Target, a secreted protein from Pseudomonadaceae: MRLAALLPVLFLFAAAQASADSMRCGSTLISSGDTTSDAYSRCGEPTDRSYLGTRIVVGDWGQREEVRVEEWIYGPWNGMLYFVIFKGNRVDSIQSKRSD

Starting binder, a 125-residue nanobody: DVQLVESGGGLVQAGGSLRLSCAASGFTFSVAAMYWGRQAPGKGREWVSGINQNGDDIAYASSVKGRFTISRDNAKNTLYLQMNNLKPEDTALYYCAKGKSGFNLTTDLDDFAYWGQGTQVTVSS

Structure prediction before any mutation:
Amino acid sequence: MRLAALLPVLFLFAAAQASADSMRCGSTLISSGDTTSDAYSRCGEPTDRSYLGTRIVVGDWGQREEVRVEEWIYGPWNGMLYFVIFKGNRVDSIQSKRSD
Amino acid sequence: DVQLVESGGGLVQAGGSLRLSCAASGFTFSVAAMYWGRQAPGKGREWVSGINQNGDDIAYASSVKGRFTISRDNAKNTLYLQMNNLKPEDTALYYCAKGKSGFNLTTDLDDFAYWGQGTQVTVSS
Repeated sequence: MRLAALLPVLFLFAAAQASADSMRCGSTLISSGDTTSDAYSRCGEPTDRSYLGTRIVVGDWGQREEVRVEEWIYGPWNGMLYFVIFKGNRVDSIQSKRSD
Repeated sequence: DVQLVESGGGLVQAGGSLRLSCAASGFTFSVAAMYWGRQAPGKGREWVSGINQNGDDIAYASSVKGRFTISRDNAKNTLYLQMNNLKPEDTALYYCAKGKSGFNLTTDLDDFAYWGQGTQVTVSS
């Protein structure tokens, strides 16, 4: 009997780190960690913006802090829309999608 | 100001059809995810259907899938719901809604930012 190689498949679920894409605005970029001021000054007025409410985060000392969450939509630029999520006035993520 | 104005409701016999329209203004319609919800008498609100900004992602509640078709015309700032093979259970006030987020569709009614006043659909047996 020659069939007993059960290789255990180790399924490593890495916790998904929020990965942020960069968004080009003419000759400049914004990326994760940039502020709402940075986005506005570099990219101008968004096509639409929405307040998504708040999140409670726990700081290093156990204190509870409430941060605002916003979505700014840019484009269409070259057929693409960009959805920029801000948490606490900083870019958390950038997602893109075809406008057409 | 965001405004959503539904129309096309009415009284129809079971098995019949209606087409609802939602005229949108006060925001850039072509970048928003849009939805239909409904509220039957004496019941809570129910999510019905959603469509992303360009119509390439569409979802339906299981109770309406295959009978209802959501669509949009971004040139006219108008959302539609074609309702076929209507049943008495479809009797409700139908609302269109603008989602808070434009990126992904949601089935959570609490993620909808704006709702219209609604249009009444009554299906007689």

The site lies mainly on the target's strands, where hydrophobic side chains sit among charged ones. With each chain numbered sequentially, the binder's CDR1 rests T28 and V31 on target T47, and V31 also meets target I73 and L81. In CDR2, Q53 and N54 hydrogen-bond to the target backbone. In CDR3, K98 forms a salt bridge with target D48, residues 100 to 103 make hydrogen bonds, and F103 lies against target F83, Q95 and K97.

All structures and binding outcomes here are computed, not measured. Each mutant is made from the baseline, the best design so far.

## Q53I and S101G

According to the structural model, Q53I with S101G leaves binding essentially unaffected. Binder Q53 touches target L81 and hydrogen-bonds to the backbone of target R98; isoleucine rests on target K97 instead. Glycine gives up the serine's hydrogen bond to target E71. The pose shifts, and new contacts, including a salt bridge from binder D56 to target K97, may offset the losses. Neither edit is kept.

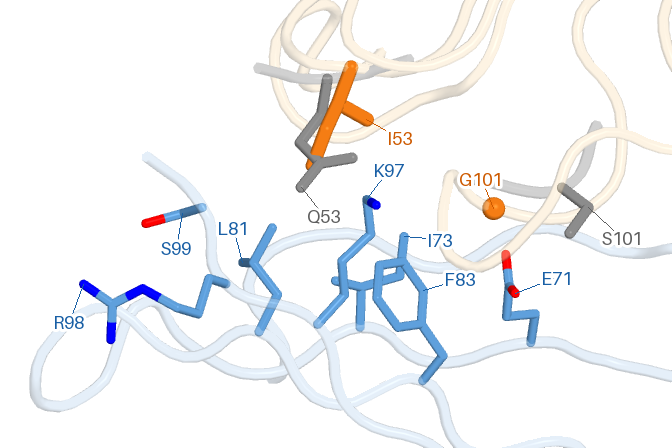
Q53I and S101G near target E71, L81, K97 and R98, with old side chains gray, new ones orange and target residues blue. Throughout, dashed lines are the polar contacts of just the one model drawn; the text goes by what most predictions agree on, which may be fewer bonds.

## Q53H and F112L

Q53H and F112L on the binder: predicted binding is sharply up against the baseline. Histidine keeps the glutamine's contacts and adds packing against target K97 and S99. Position 112 in CDR3 has no lasting target contact before or after. The compact, polar ring is the likelier cause, although the edits are not tested separately. Both enter the baseline.

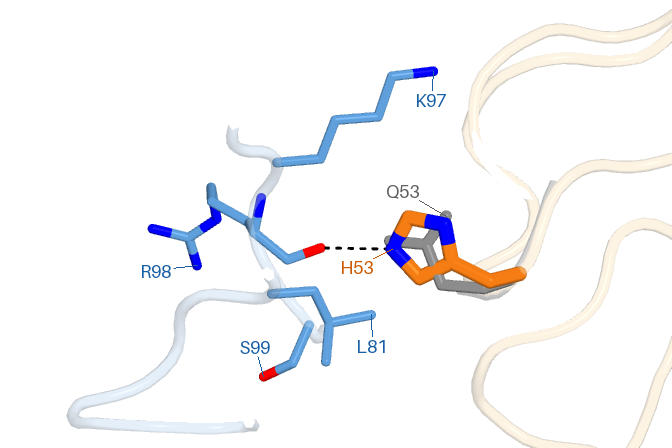
Q53H beside target L81, K97, R98 and S99.

## T28R

The T28R mutant should bind less avidly than the baseline. Threonine and arginine both lie against target T47, so the contacts do not explain the loss. The long, charged side chain gains no new partner, and threonine stays.

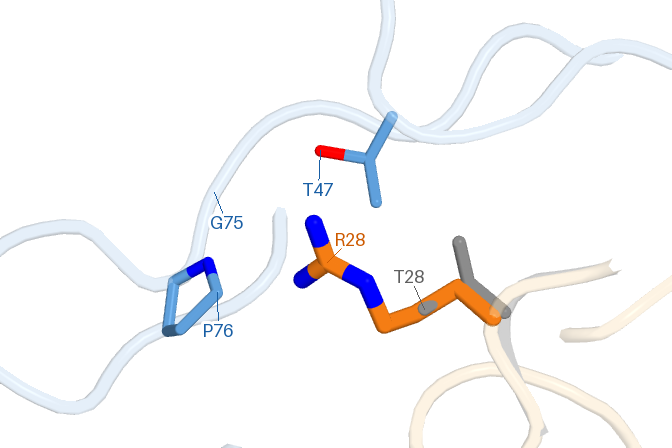
T28R near target T47, G75 and P76.

## S101N

For this binder, S101N is predicted to hinder binding severely. The baseline serine touches target L52 and hydrogen-bonds to target E71, whereas the mutant has no reliable pose. Asparagine can also donate hydrogen bonds, but its amide may not match the geometry of the short hydroxyl.

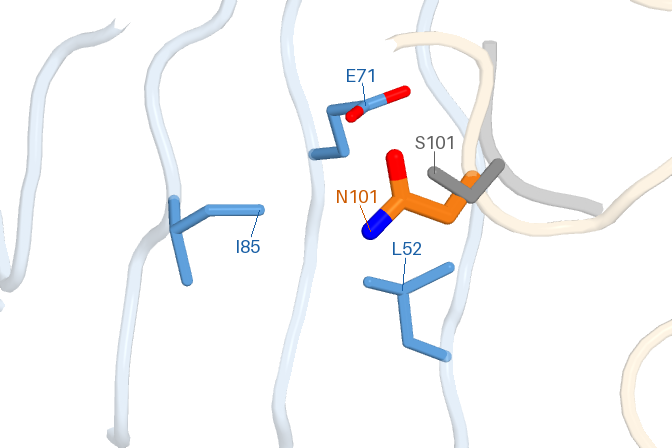
S101N near target L52, E71 and I85.

## H53W

H53W versus the baseline: much weaker in the model. Histidine fits among target L81, K97 and S99 while bonding to the target backbone. With tryptophan the binder cannot be placed with confidence, which suggests that the double ring is too bulky here.

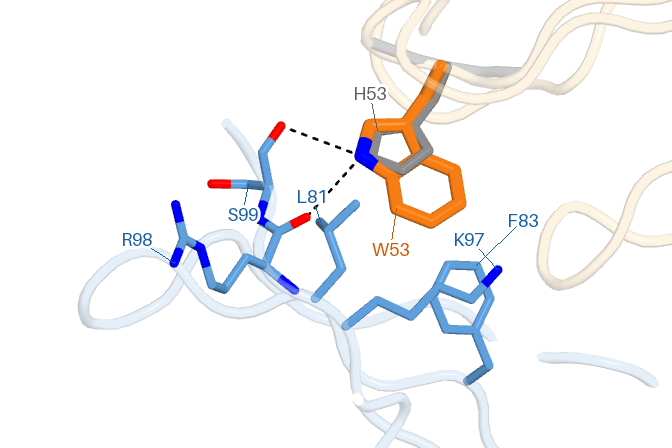
H53W among target L81, F83, K97 and S99.

## K98R and S101Y

In terms of predicted binding, K98R with S101Y makes the binder far inferior to the baseline. The edits alter its partners for two target carboxylates, D48 and E71, and no dependable pose remains. Arginine keeps the charge and tyrosine the hydroxyl, but both change the reach; either could be responsible.

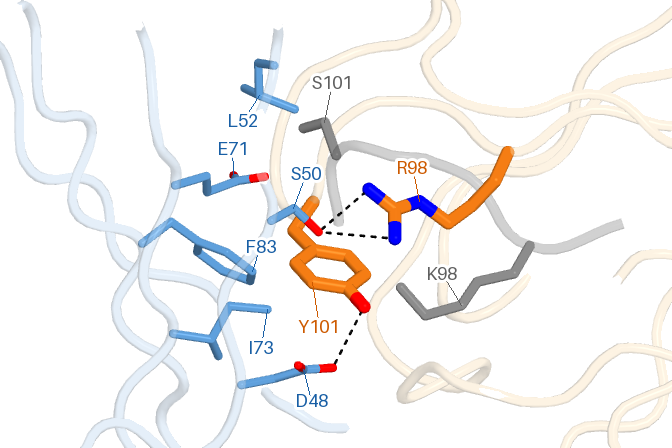
K98R and S101Y near target D48, S50, L52 and E71.

## H53Y and N104I

According to the structural model, H53Y with N104I greatly decreases binding. Tyrosine enlarges the well-packed histidine, and isoleucine replaces a CDR3 amide that only grazes target K97. Crowding at position 53 is plausible, but the mutant's pose is too uncertain to show it.

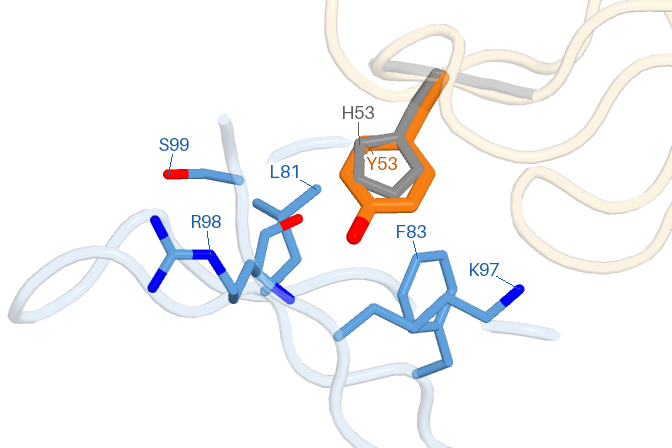
H53Y, laid onto the baseline pose, near target L81, K97 and R98.

## H53N and N104W

H53N and N104W on the binder: computed binding is far down, and no convincing pose emerges. Asparagine may lose the histidine ring's packing on target L81, K97 and S99, or tryptophan may be too large beside target K97.

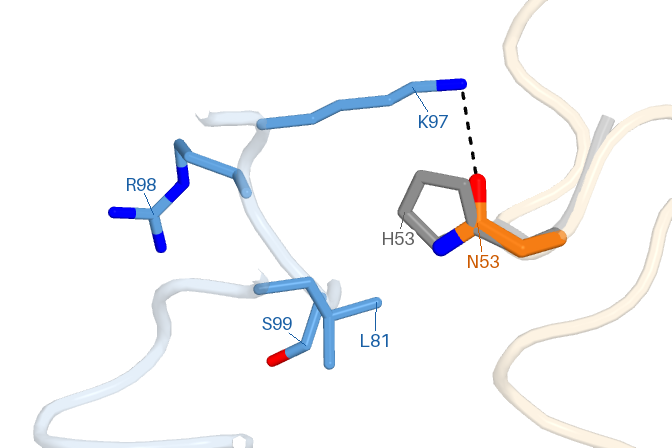
H53N beside target L81, K97, R98 and S99.

## I58T

The I58T mutant is expected to bind more avidly than the baseline. Neither residue at this CDR2 position steadily touches the target, and binder N54 loses a hydrogen bond to the backbone of target R98. The contacts leave the gain unexplained. I58T is carried forward.

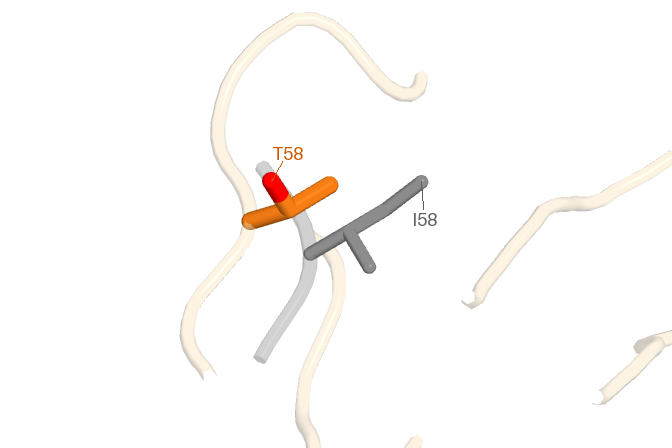
I58T, with no target residue close enough to draw.

## A33F and G102A

For this binder, A33F with G102A strongly hinders modelled binding. Binder G102 bonds through its backbone to target E71, while A33 in CDR1 has no stable target contact. The mutant lacks a trustworthy pose. A methyl group could disturb the CDR3 backbone, or the phenyl ring could crowd neighboring loops.

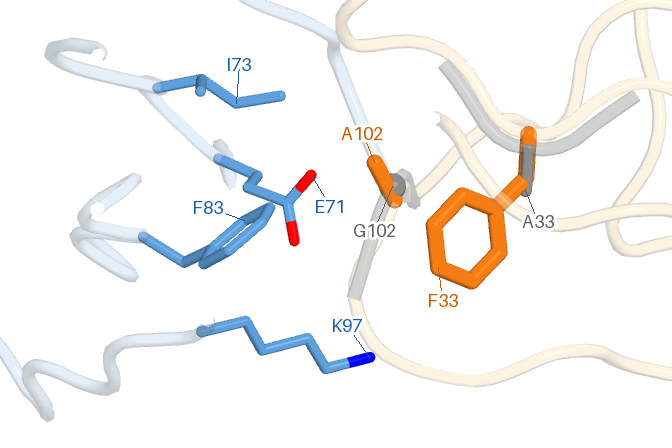
A33F and G102A with target E71, I73, F83 and K97.

## K98N and N104D

K98N with N104D versus the baseline: predicted to be much weaker. Asparagine cannot preserve the salt bridge to target D48, and aspartate replaces an amide that now hydrogen-bonds to target K97. No pose is well defined. Both edits make CDR3 more negative, which may suit a site bearing D48 and E71 poorly.

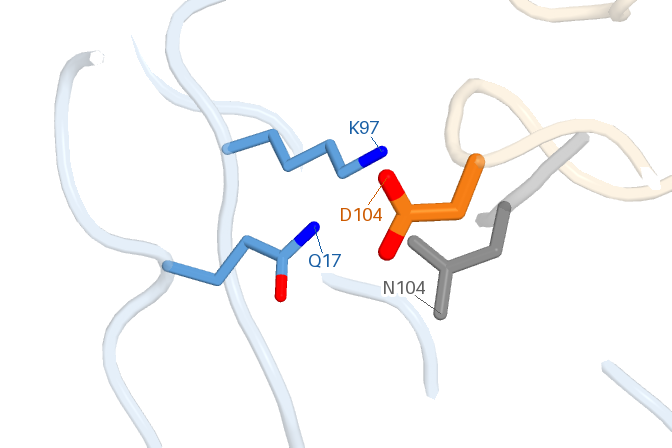
N104D, laid onto the baseline pose, near target Q17 and K97.

## F27W and H53Y

In modelled binding, F27W with H53Y leaves the binder far inferior to the baseline. W27 in CDR1 merely brushes target D48. Tyrosine keeps most of the histidine's contacts but not its packing on target K97, which also loses its hydrogen bonds to binder F103 and N104. Disengagement from this lysine may explain the decline.

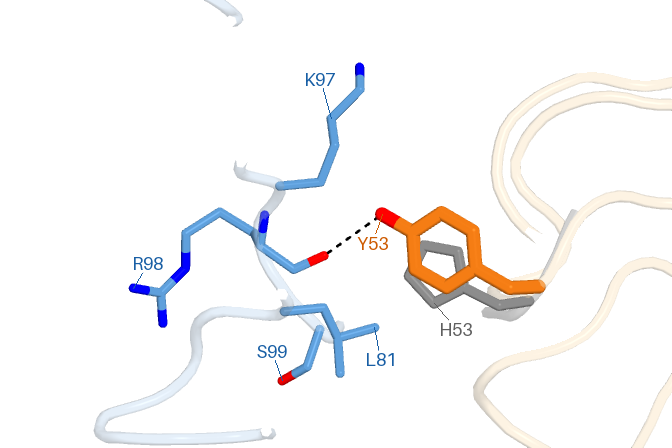
H53Y beside target L81, K97, R98 and S99.

## S101Y and F103W

According to the structural model, S101Y with F103W decreases binding. Tyrosine lies against target L52 but lacks the serine's hydrogen bond to target E71. Tryptophan stays on target F83 and trades target Q17, Q95 and K97 as packing partners for L52, E71 and I85. Binder V31 also leaves target T47, so the larger rings may fit only at a cost elsewhere.

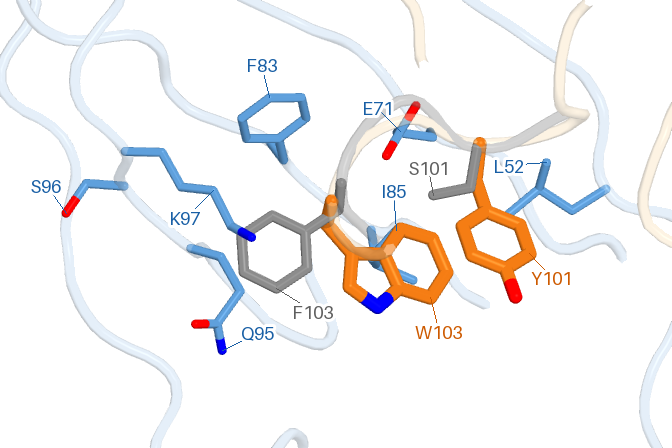
S101Y and F103W near target L52, E71, F83 and I85.

## H53W and L112F

H53W and L112F on the binder: predicted binding is steeply down, with no credible pose. Restoring the original phenylalanine at 112, a position without steady target contact, does not rescue tryptophan at 53. H53W alone is enough for a loss of this size.

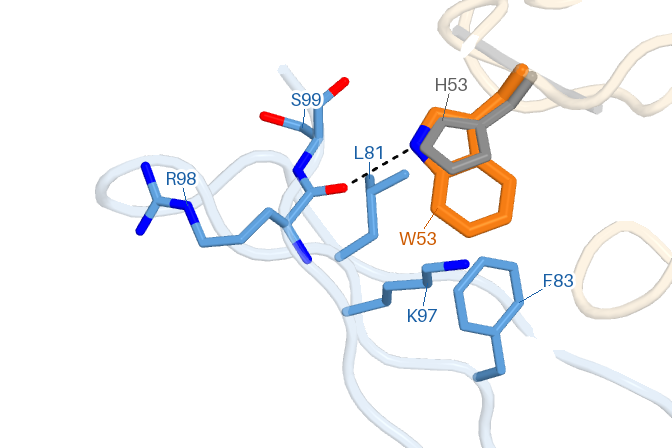
H53W near target L81, F83, K97 and R98.

## H53V and F103N

The mutant carrying H53V and F103N is expected to bind less avidly than the baseline. Valine still meets target L81 and K97 but loses target S99 and the hydrogen bond to target R98. Of the phenylalanine's partners, asparagine retains only target F83. Lost hydrogen bonds may matter, including those from binder positions 103 and 104 to target K97.

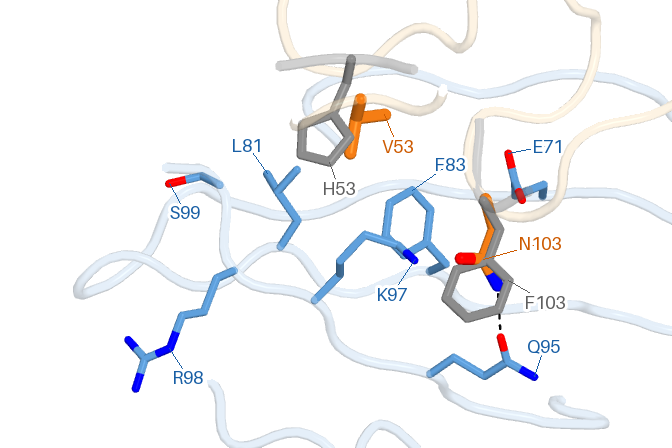
H53V and F103N near target L81, F83, K97 and R98.

## F103G and T107S

For this binder, F103G with T107S is predicted to help binding. The ring's packing disappears, but the glycine backbone bonds to target E71 as well as K97. Binder N104 gains a hydrogen bond to target Q95, and binder N54 regains the backbone of target R98. Position 107 has no steady target contact in either form. Glycine may let CDR3 settle into better polar contacts, though its effect is not isolated. Both edits join the baseline.

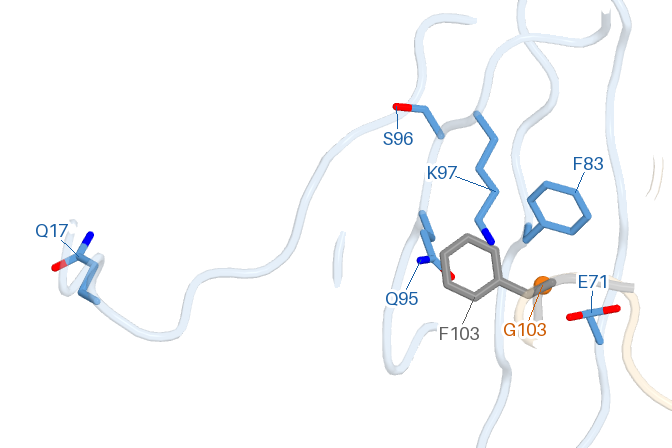
F103G near target E71, F83, Q95 and K97.

## A33S

A33S versus the baseline: about equivalent in predicted binding. Neither small side chain holds a target contact, so the added hydroxyl seems to offer nothing. Alanine stays.

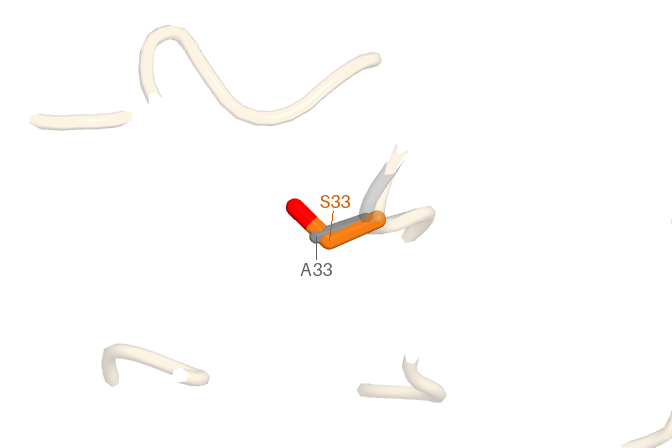
A33S, with no target residue near enough to show.

## G102N and N104H

In terms of computed binding, G102N with N104H makes the binder inferior to the baseline. N102 adds a hydrogen bond to target E71 and packing on target I73, but H104 forfeits the bonds to target Q95 and K97. The binder also loses its salt bridge to target D48 and its CDR1 packing on target T47. These losses appear to outweigh the local gain.

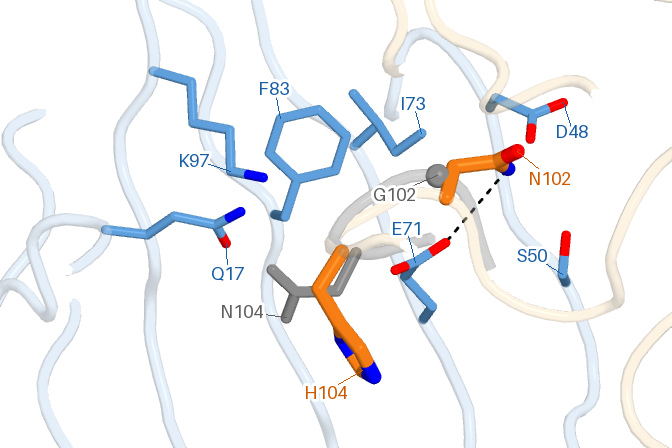
G102N and N104H with target D48, E71, I73 and K97.

## What the target asks of a binder

The best design carries Q53H, I58T, F103G, T107S and F112L. It has a confidently modelled interface and is predicted to bind far better than the start.

Final sequence: DVQLVESGGGLVQAGGSLRLSCAASGFTFSVAAMYWGRQAPGKGREWVSGINHNGDDTAYASSVKGRFTISRDNAKNTLYLQMNNLKPEDTALYYCAKGKSGGNLTSDLDDLAYWGQGTQVTVSS

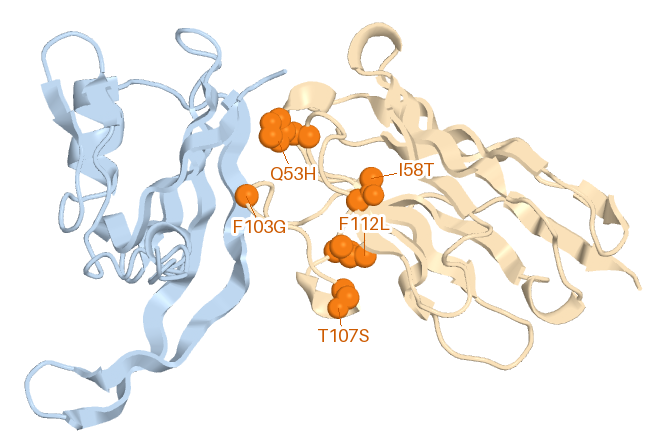
The final complex, with the target pale blue, the binder pale orange and side chains that differ from the start as orange spheres.

The predictions favor compact side chains and well-placed hydrogen bonds. In CDR1, T28 and V31 provide modest packing around target T47. In CDR2, histidine at 53 combines packing on target L81, K97 and S99 with a hydrogen bond to the target backbone, which binder N54 also grips. In CDR3, the preferred set is lysine at 98 for target D48, serine at 101 for target E71, glycines at 102 and 103 bonding through their backbones, and asparagine at 104 for target Q95 and K97. Threonine at binder position 58 is favored without an evident contact.

The predictions disfavor tryptophan at 53, asparagine at 101 and arginine at 28, each tested alone. Paired edits also caution against other replacements for binder H53, changes to binder K98 or N104, and added bulk at positions 101 to 103.